# Editing a minibinder against a Pseudomonas phage tail assembly protein

The surface covered by the binder ran along a helical stretch of the target, a Pseudomonas phage tail assembly protein, and across a neighboring patch of strand and loop. It mixed alanines, methionines and an exposed tryptophan with charged side chains.

Target sequence: MNTEAQTPKTNPNEFKLLEPIQAHGEPVLSVTLKRPTVRQCREIGQLPYRIEKDESVGLNLDVVVKYIIVCAGIPGSSVEQMDVTDLNTIGWALAGFFMASPKKQAEEAKAAMEAEASAG

Starting binder, 91 residues: SSFKLSDEEFERRLRERAEKDLKLLEEIAEKLPTMTPEEFKEAFKEVRRKVLPPNALYMLMLVTMLKNGSASVEQAKEMYKQYIEDIIKAQ

Predicted complex (target, then binder):
Amino acid sequence: MNTEAQTPKTNPNEFKLLEPIQAHGEPVLSVTLKRPTVRQCREIGQLPYRIEKDESVGLNLDVVVKYIIVCAGIPGSSVEQMDVTDLNTIGWALAGFFMASPKKQAEEAKAAMEAEASAG
Amino acid sequence: SSFKLSDEEFERRLRERAEKDLKLLEEIAEKLPTMTPEEFKEAFKEVRRKVLPPNALYMLMLVTMLKNGSASVEQAKEMYKQYIEDIIKAQ
Repeated sequence: MNTEAQTPKTNPNEFKLLEPIQAHGEPVLSVTLKRPTVRQCREIGQLPYRIEKDESVGLNLDVVVKYIIVCAGIPGSSVEQMDVTDLNTIGWALAGFFMASPKKQAEEAKAAMEAEASAG
Repeated sequence: SSFKLSDEEFERRLRERAEKDLKLLEEIAEKLPTMTPEEFKEAFKEVRRKVLPPNALYMLMLVTMLKNGSASVEQAKEMYKQYIEDIIKAQ
């Protein structure tokens, strides 16, 4: 009995909102995040996440809002209309952009493996 | 003192580790509904010990998303698989 069939493939960077928000004079039903440029990151000046003393990961919500503005291309007043659960979900997706730079991660992963082999 | 891996050997070793990483992620996801705070801290330590350091940070984010209900285990596994493929393609 699969009355709520799984939605077909979706863009992992597209997020349907619980309630529409108003952006640029239009109702917006979903936001799509683009990875921020280095310039945008430098202008914001902070990561949207922090690593806690107990090594858990937390969101910096005021910074998350700044990243939504530039990554989704909507005004800050539109972000303030979002349900907080949408804010939380999108905040974690933004954190993922910073933890996955494929080229940098490849270089570091290879170096780490080479270091392990040399130590063994 | 520097040992160098070929691109092919790096890919092979990375895929091999990723299989173990995905099993670890799944095991943590299965236990999360009943984990105490102490068990969660131990799960984080286990990730840091078993997962290659640059990948461990990404895995810790995925575990946090599972804990918060921000991702299903299947979504988290697909995110990790894509992360590994992106690394392989970028080398």

All structures and outcomes here are model predictions, untested by experiment. Each mutant was built on, and compared with, the best design up to that point, called the working design.

## Serine 1 to histidine, tyrosine 83 to histidine

Binder Ser1 grazed target Ser118, and Tyr83, in the fourth helix, hydrogen-bonded to target Gln105. With both changed to histidine, the target was predicted to be held about equally tightly, and the edits were set aside. His1 found no lasting partner and His83 only brushed Gln105, which also lost its bond to the backbone of binder Pro54. These hydrogen bonds seemed dispensable.

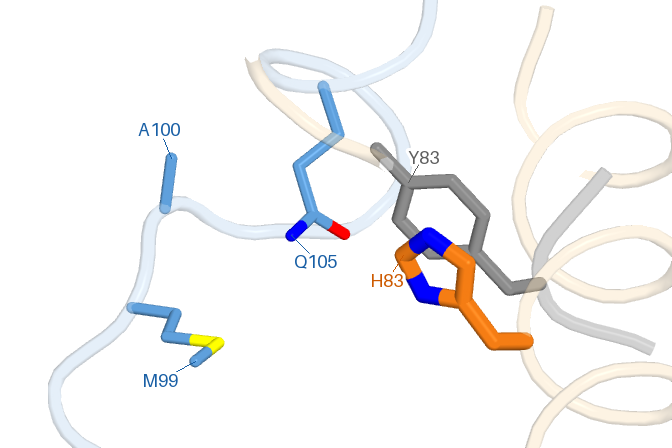
Tyrosine 83 to histidine near target Met99, Ala100 and Gln105, with the old side chain gray, the new one orange and target residues blue. Here and below, any dashes link polar atoms that lie close in one sampled model; a bond that most other predictions lack is treated as absent in the text.

## Tyrosine 58 to phenylalanine

Tyr58, in the binder's third helix, rested against target Ala100. With phenylalanine there, modelled binding was much like that of the working design, so tyrosine stayed. The ring still met Ala100, suggesting that the hydroxyl added little, although the hydrogen bonds to target Gln105 disappeared again.

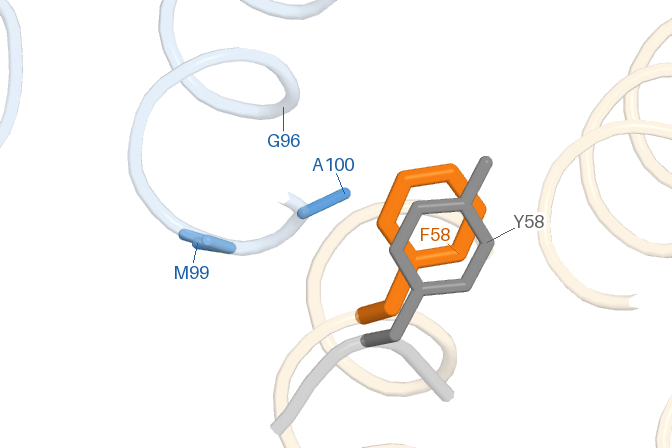
Tyrosine 58 to phenylalanine beside target Gly96, Met99 and Ala100.

## Isoleucine 87 to methionine

Ile87, in the fourth helix, lay against target Gln105 and Ala106. The edit left the computed complex about as stable as before and was not kept. Methionine reached the same residues, apparently an adequate nonpolar substitute. Binder Phe10 gained contact with target Ala106, while the Gln105 hydrogen bonds were lost.

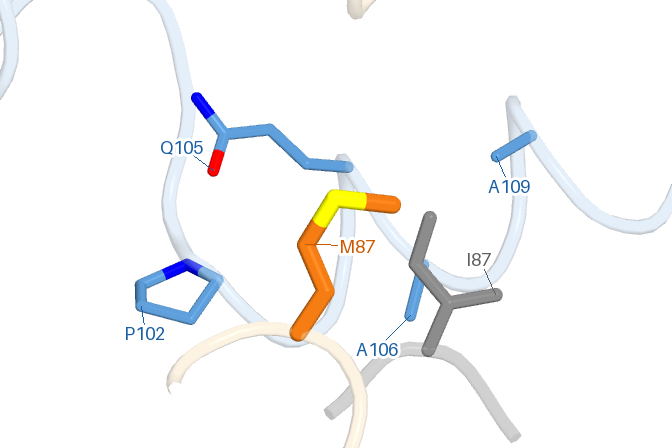
Isoleucine 87 to methionine among target Pro102, Gln105, Ala106 and Ala109.

## Serine 6 to glycine, tyrosine 58 to glutamate

Binder Ser6, a loop residue, skimmed target Lys110, while Tyr58 covered target Ala100. Predicted binding by this mutant resembled that of the working design, which was retained. Gly6 still skimmed Lys110, Glu58 had no persistent contact, and the Gln105 hydrogen bonds were absent. The ring at position 58 therefore appeared nonessential.

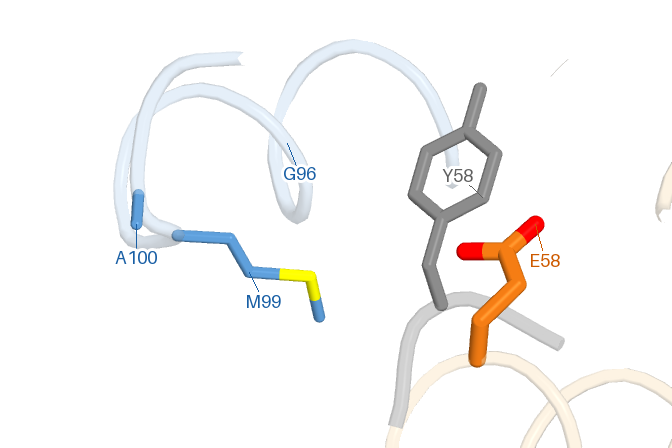
Tyrosine 58 to glutamate near target Gly96, Met99 and Ala100.

## Leucine 60 to lysine

Leu60, in the third helix, made no consistent contact with the target. Lysine was predicted to strengthen binding greatly, and this mutant became the working design. Lys60 formed a salt bridge with target Glu55, and binder Ser70 gained a hydrogen bond to target Trp92. The likely explanation was that a long, positive side chain could engage an acidic group that leucine could not use.

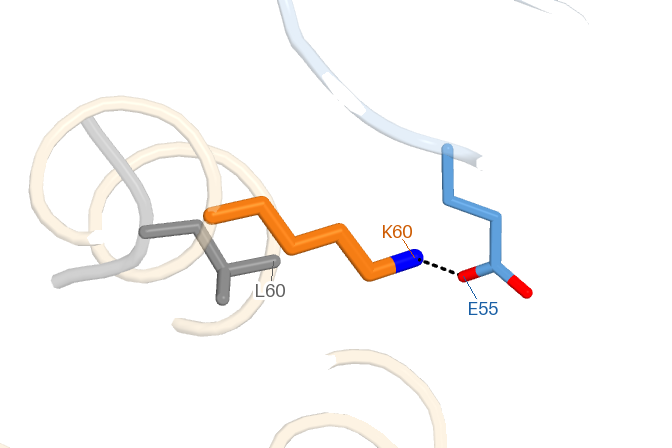
Leucine 60 to lysine with target Glu55.

## Methionine 65 to leucine

Met65, further along that helix, leaned on target Trp92. When leucine was modelled, the complex was destabilized, so methionine stayed. Leu65 still touched Trp92, but the bond from binder Ser70 to that ring was lost. Flexible, unbranched methionine may have fitted the tryptophan in a way that branched leucine could not.

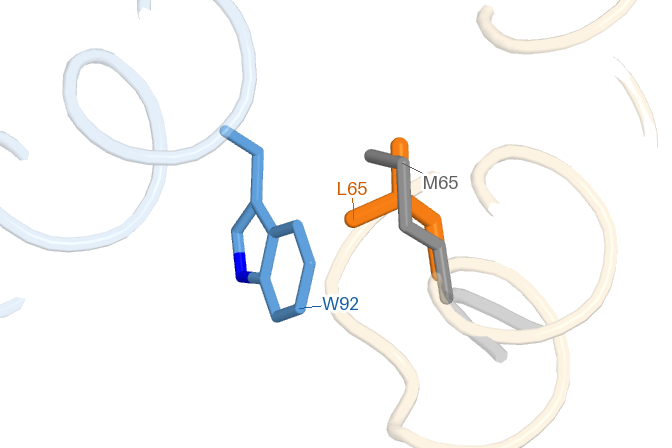
Methionine 65 to leucine against target Trp92.

## Leucine 5 to alanine, arginine 17 to lysine

Binder Leu5 lay against target Met113 and Glu114, with backbone hydrogen bonds to Lys110 and Glu114. Arg17, in the first helix, formed a salt bridge with target Glu116. With both edits, the target was expected to be held about as tightly, and neither was adopted. Lys17 preserved the bridge and touched Met113, but Ala5 disengaged, and binder Phe3 left target Glu114 and Ala117. The binder's N-terminal loop probably contributed little.

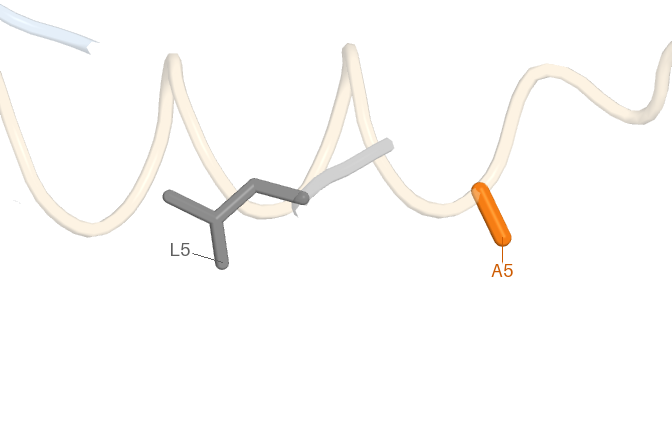
Leucine 5 to alanine, with the old binder laid onto the new pose and no target residue close enough to draw.

## Phenylalanine 44 to leucine

Phe44, in the second helix, sat against target Glu55 and Ser56. With leucine, the binder was predicted to bind more tightly, and the edit joined the working design. Leu44 kept both contacts, and binder Arg48 now nestled against Glu55. The smaller side chain may have let this polar patch settle closer.

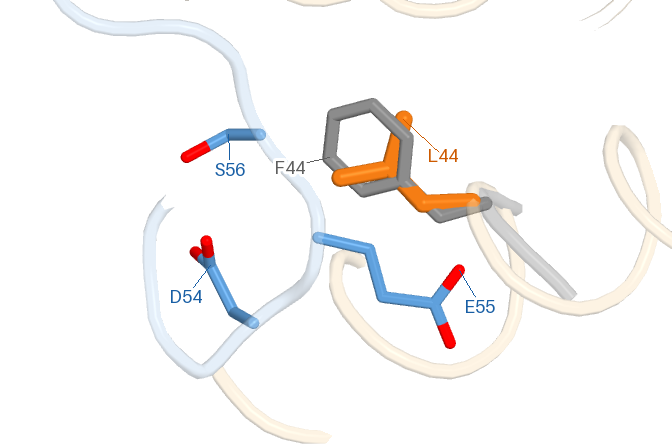
Phenylalanine 44 to leucine beside target Asp54, Glu55 and Ser56.

## Aspartate 7 to serine, threonine 64 to serine

Asp7, in the first helix, formed a salt bridge with target Lys110. Thr64, in the third, touched target Ser56 and Val57 and hydrogen-bonded to the Val57 backbone. Together the edits strengthened the modelled complex, and both were carried forward. Ser7 lost the bridge, while Ser64 gave up Ser56 but kept its contact and bond with Val57. Dropping a methyl group may have eased the fit against the strand, but neither edit was tried alone.

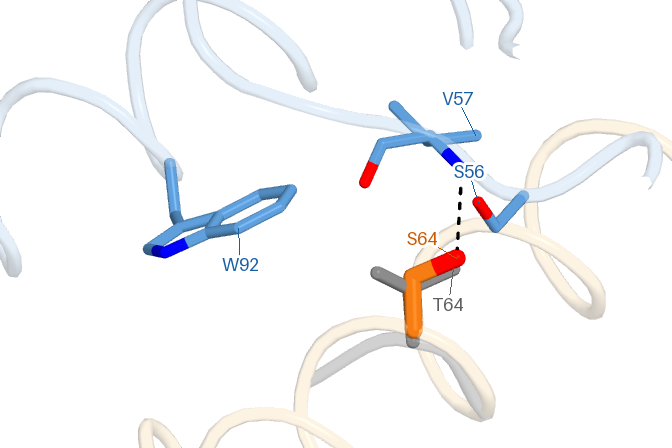
Threonine 64 to serine near target Ser56, Val57 and Trp92.

## Serine 64 to aspartate, asparagine 68 to glutamate

Binder Ser64 bonded to the backbone of target Val57, and Asn68, a turn further on, grazed target Trp92. Predicted binding by this mutant trailed far behind the working design, and it was discarded. Asp64 kept the backbone bond and touched Ser56 and Trp92, while Glu68 hydrogen-bonded to Trp92. However, binder Phe40 left target Asp54 and Ser56, and binder Lys41 left Asp54. Added bulk or negative charge near this acidic patch may have displaced the second helix, with either edit potentially responsible.

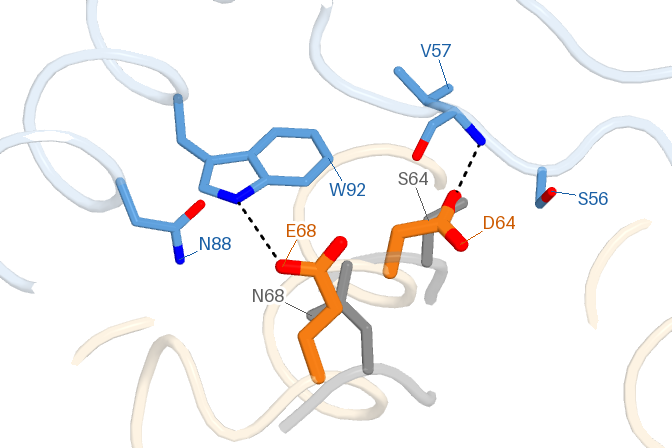
Serine 64 to aspartate and asparagine 68 to glutamate among target Ser56, Val57, Asn88 and Trp92.

## Phenylalanine 10 to tryptophan, serine 64 to methionine

Phe10, in the first helix, lay across target Ala106, Ala109, Lys110 and Met113, while Ser64 held the target's Val57 backbone. The pair was predicted to weaken binding greatly and was dropped. Trp10 retained only Ala106 and Lys110. Met64 met Ser56 and Trp92 but lost the backbone bond, and binder Phe40 again left Asp54 and Ser56. Either larger side chain could have crowded its site.

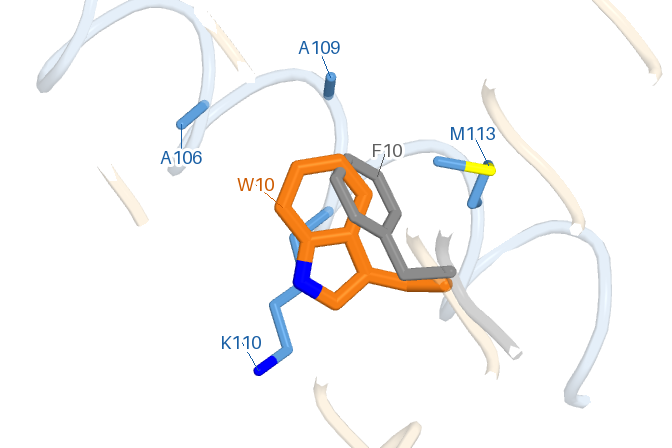
Phenylalanine 10 to tryptophan along target Ala106, Ala109, Lys110 and Met113.

## Phenylalanine 10 to methionine

This mutant changed only Phe10, on the target helix between Ala106 and Met113. When methionine was modelled, the complex was essentially unaffected, and phenylalanine stayed. Met10 reached all the same partners, suggesting that nonpolar coverage mattered more than aromaticity.

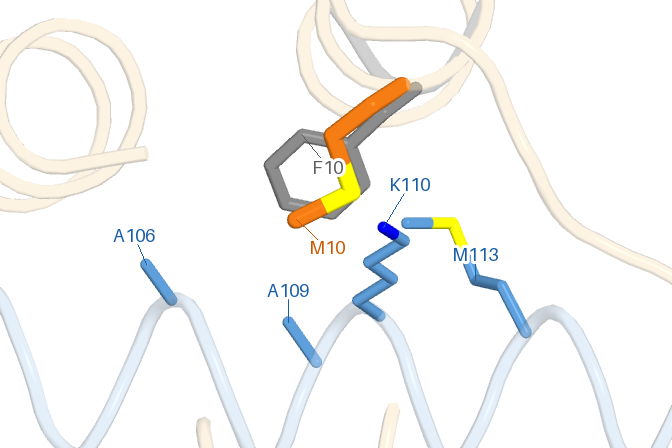
Phenylalanine 10 to methionine along target Ala106, Ala109, Lys110 and Met113.

## Leucine 44 to asparagine, leucine 57 to tryptophan

Binder Leu44 contacted target Asp54, Glu55 and Ser56, and Leu57, in the third helix, contacted target Met99. With both replaced, the target was predicted to be held more weakly, so the leucines remained. Asn44 bonded to the Asp54 backbone but lost Ser56, and Trp57 added target Tyr49. Meanwhile, binder Leu52 left target Ala109, and binder Pro54 lost Ala112 and its bond to Gln105. The large ring may have shifted the binder, though the loss of nonpolar surface at position 44 was also a plausible cause.

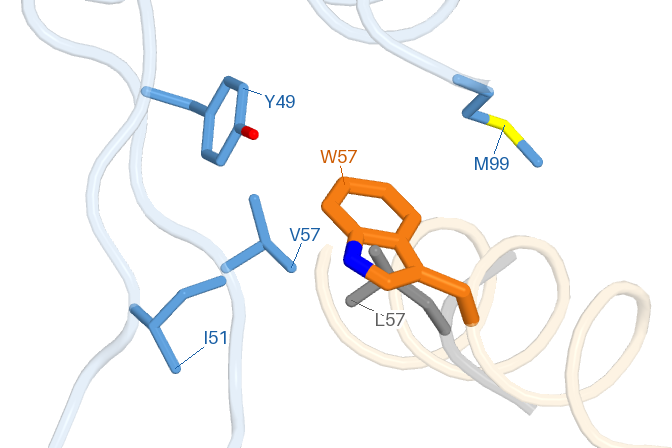
Leucine 57 to tryptophan among target Tyr49, Ile51, Val57 and Met99.

## Arginine 17 to phenylalanine

Binder Arg17 paired with target Glu116. With phenylalanine, computed binding matched the working design closely, and the edit was not adopted. Phe17 rested on target Met113 instead, so the salt bridge was either minor or offset by the nonpolar contact.

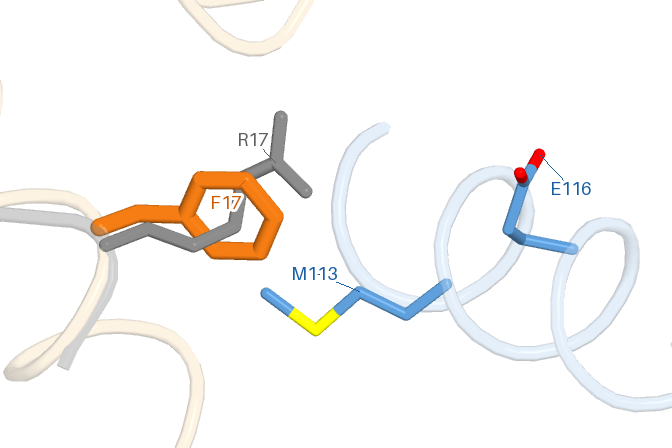
Arginine 17 to phenylalanine near target Met113 and Glu116.

## Phenylalanine 3 to valine

Phe3, in the binder's N-terminal loop, touched target Glu114 and Ala117. The edit left the predicted complex about as strong and was set aside. Val3 kept Ala117 and made a backbone hydrogen bond to target Ser118, consistent with an adaptable edge of the interface.

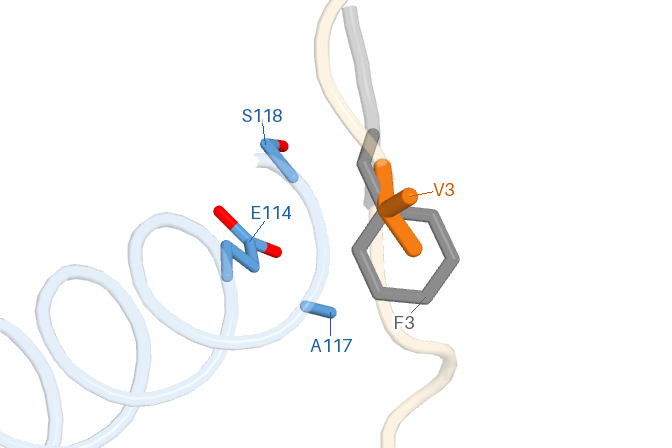
Phenylalanine 3 to valine near target Glu114, Ala117 and Ser118.

## Serine 6 to tyrosine

Binder Ser6 had only glancing contact with target Lys110. Modelled binding by the tyrosine mutant resembled that of the working design, so serine stayed. Tyr6 found no regular partner, which probably explained why the added bulk mattered so little.

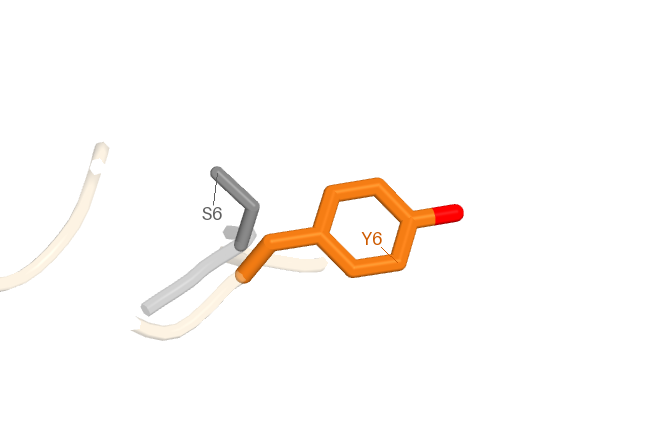
Serine 6 to tyrosine, with no target residue close enough to draw.

## Phenylalanine 10 to leucine

Binder Phe10 spanned target Ala106, Ala109, Lys110 and Met113. Leucine was predicted to leave binding about unchanged and was not kept. Leu10 touched only Lys110 and Met113, suggesting that reaching the alanines was optional.

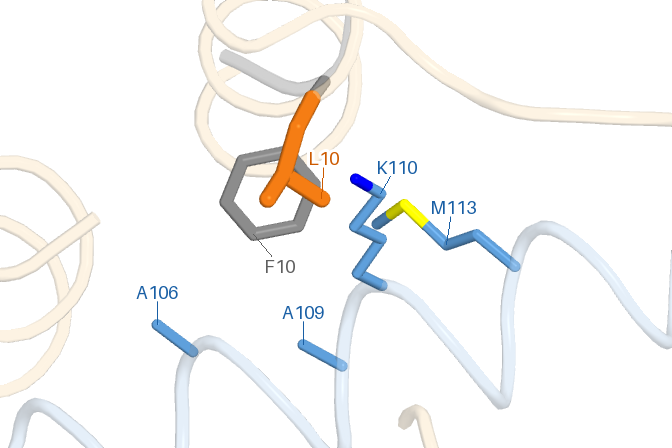
Phenylalanine 10 to leucine along target Ala106, Ala109, Lys110 and Met113.

## What the predictions favor against this target

The best design combined leucine 60 to lysine, phenylalanine 44 to leucine, aspartate 7 to serine and threonine 64 to serine. It was predicted to bind far better than the starting binder, with a confidently modelled interface.

Final sequence: SSFKLSSEEFERRLRERAEKDLKLLEEIAEKLPTMTPEEFKEALKEVRRKVLPPNALYMKMLVSMLKNGSASVEQAKEMYKQYIEDIIKAQ

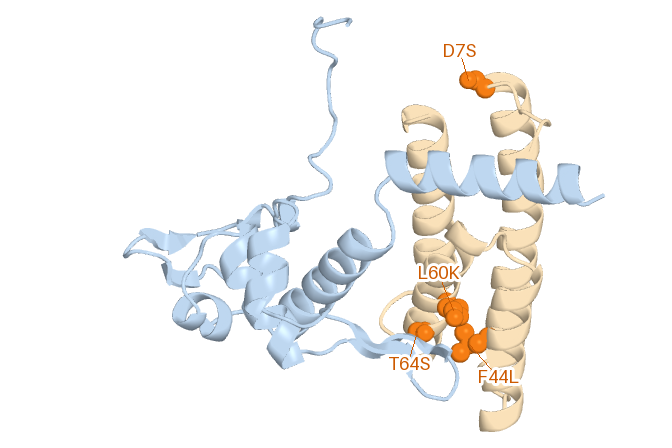
The whole final complex, with the target pale blue, the binder pale orange and side chains that differ from the start as orange spheres.

The predicted gains centered on the target's Asp54 to Val57 patch and nearby Trp92. The predictions favor lysine at binder position 60, joining binder Arg48 at target Glu55, and leucine over phenylalanine at 44. They favor methionine over leucine at 65, against Trp92. A small hydroxyl-bearing residue at 64 appears to suit the Val57 backbone, although serine's advantage was seen only alongside Ser7.

Along the target helix, the predictions support a medium-sized nonpolar residue at binder position 10, facing Met113, with phenylalanine, methionine and leucine all serving. Binder positions 3, 5, 6, 17, 58, 83 and 87 tolerated the changes tried, but offered no gain.

The predictions argue against larger or acidic residues around binder positions 64 and 68, tryptophan at 10 or 57, and asparagine at 44, though each of these warnings rests on paired edits. Above all, they disfavor new contacts that come at the cost of the binder's fit against the target's acidic patch or its helix.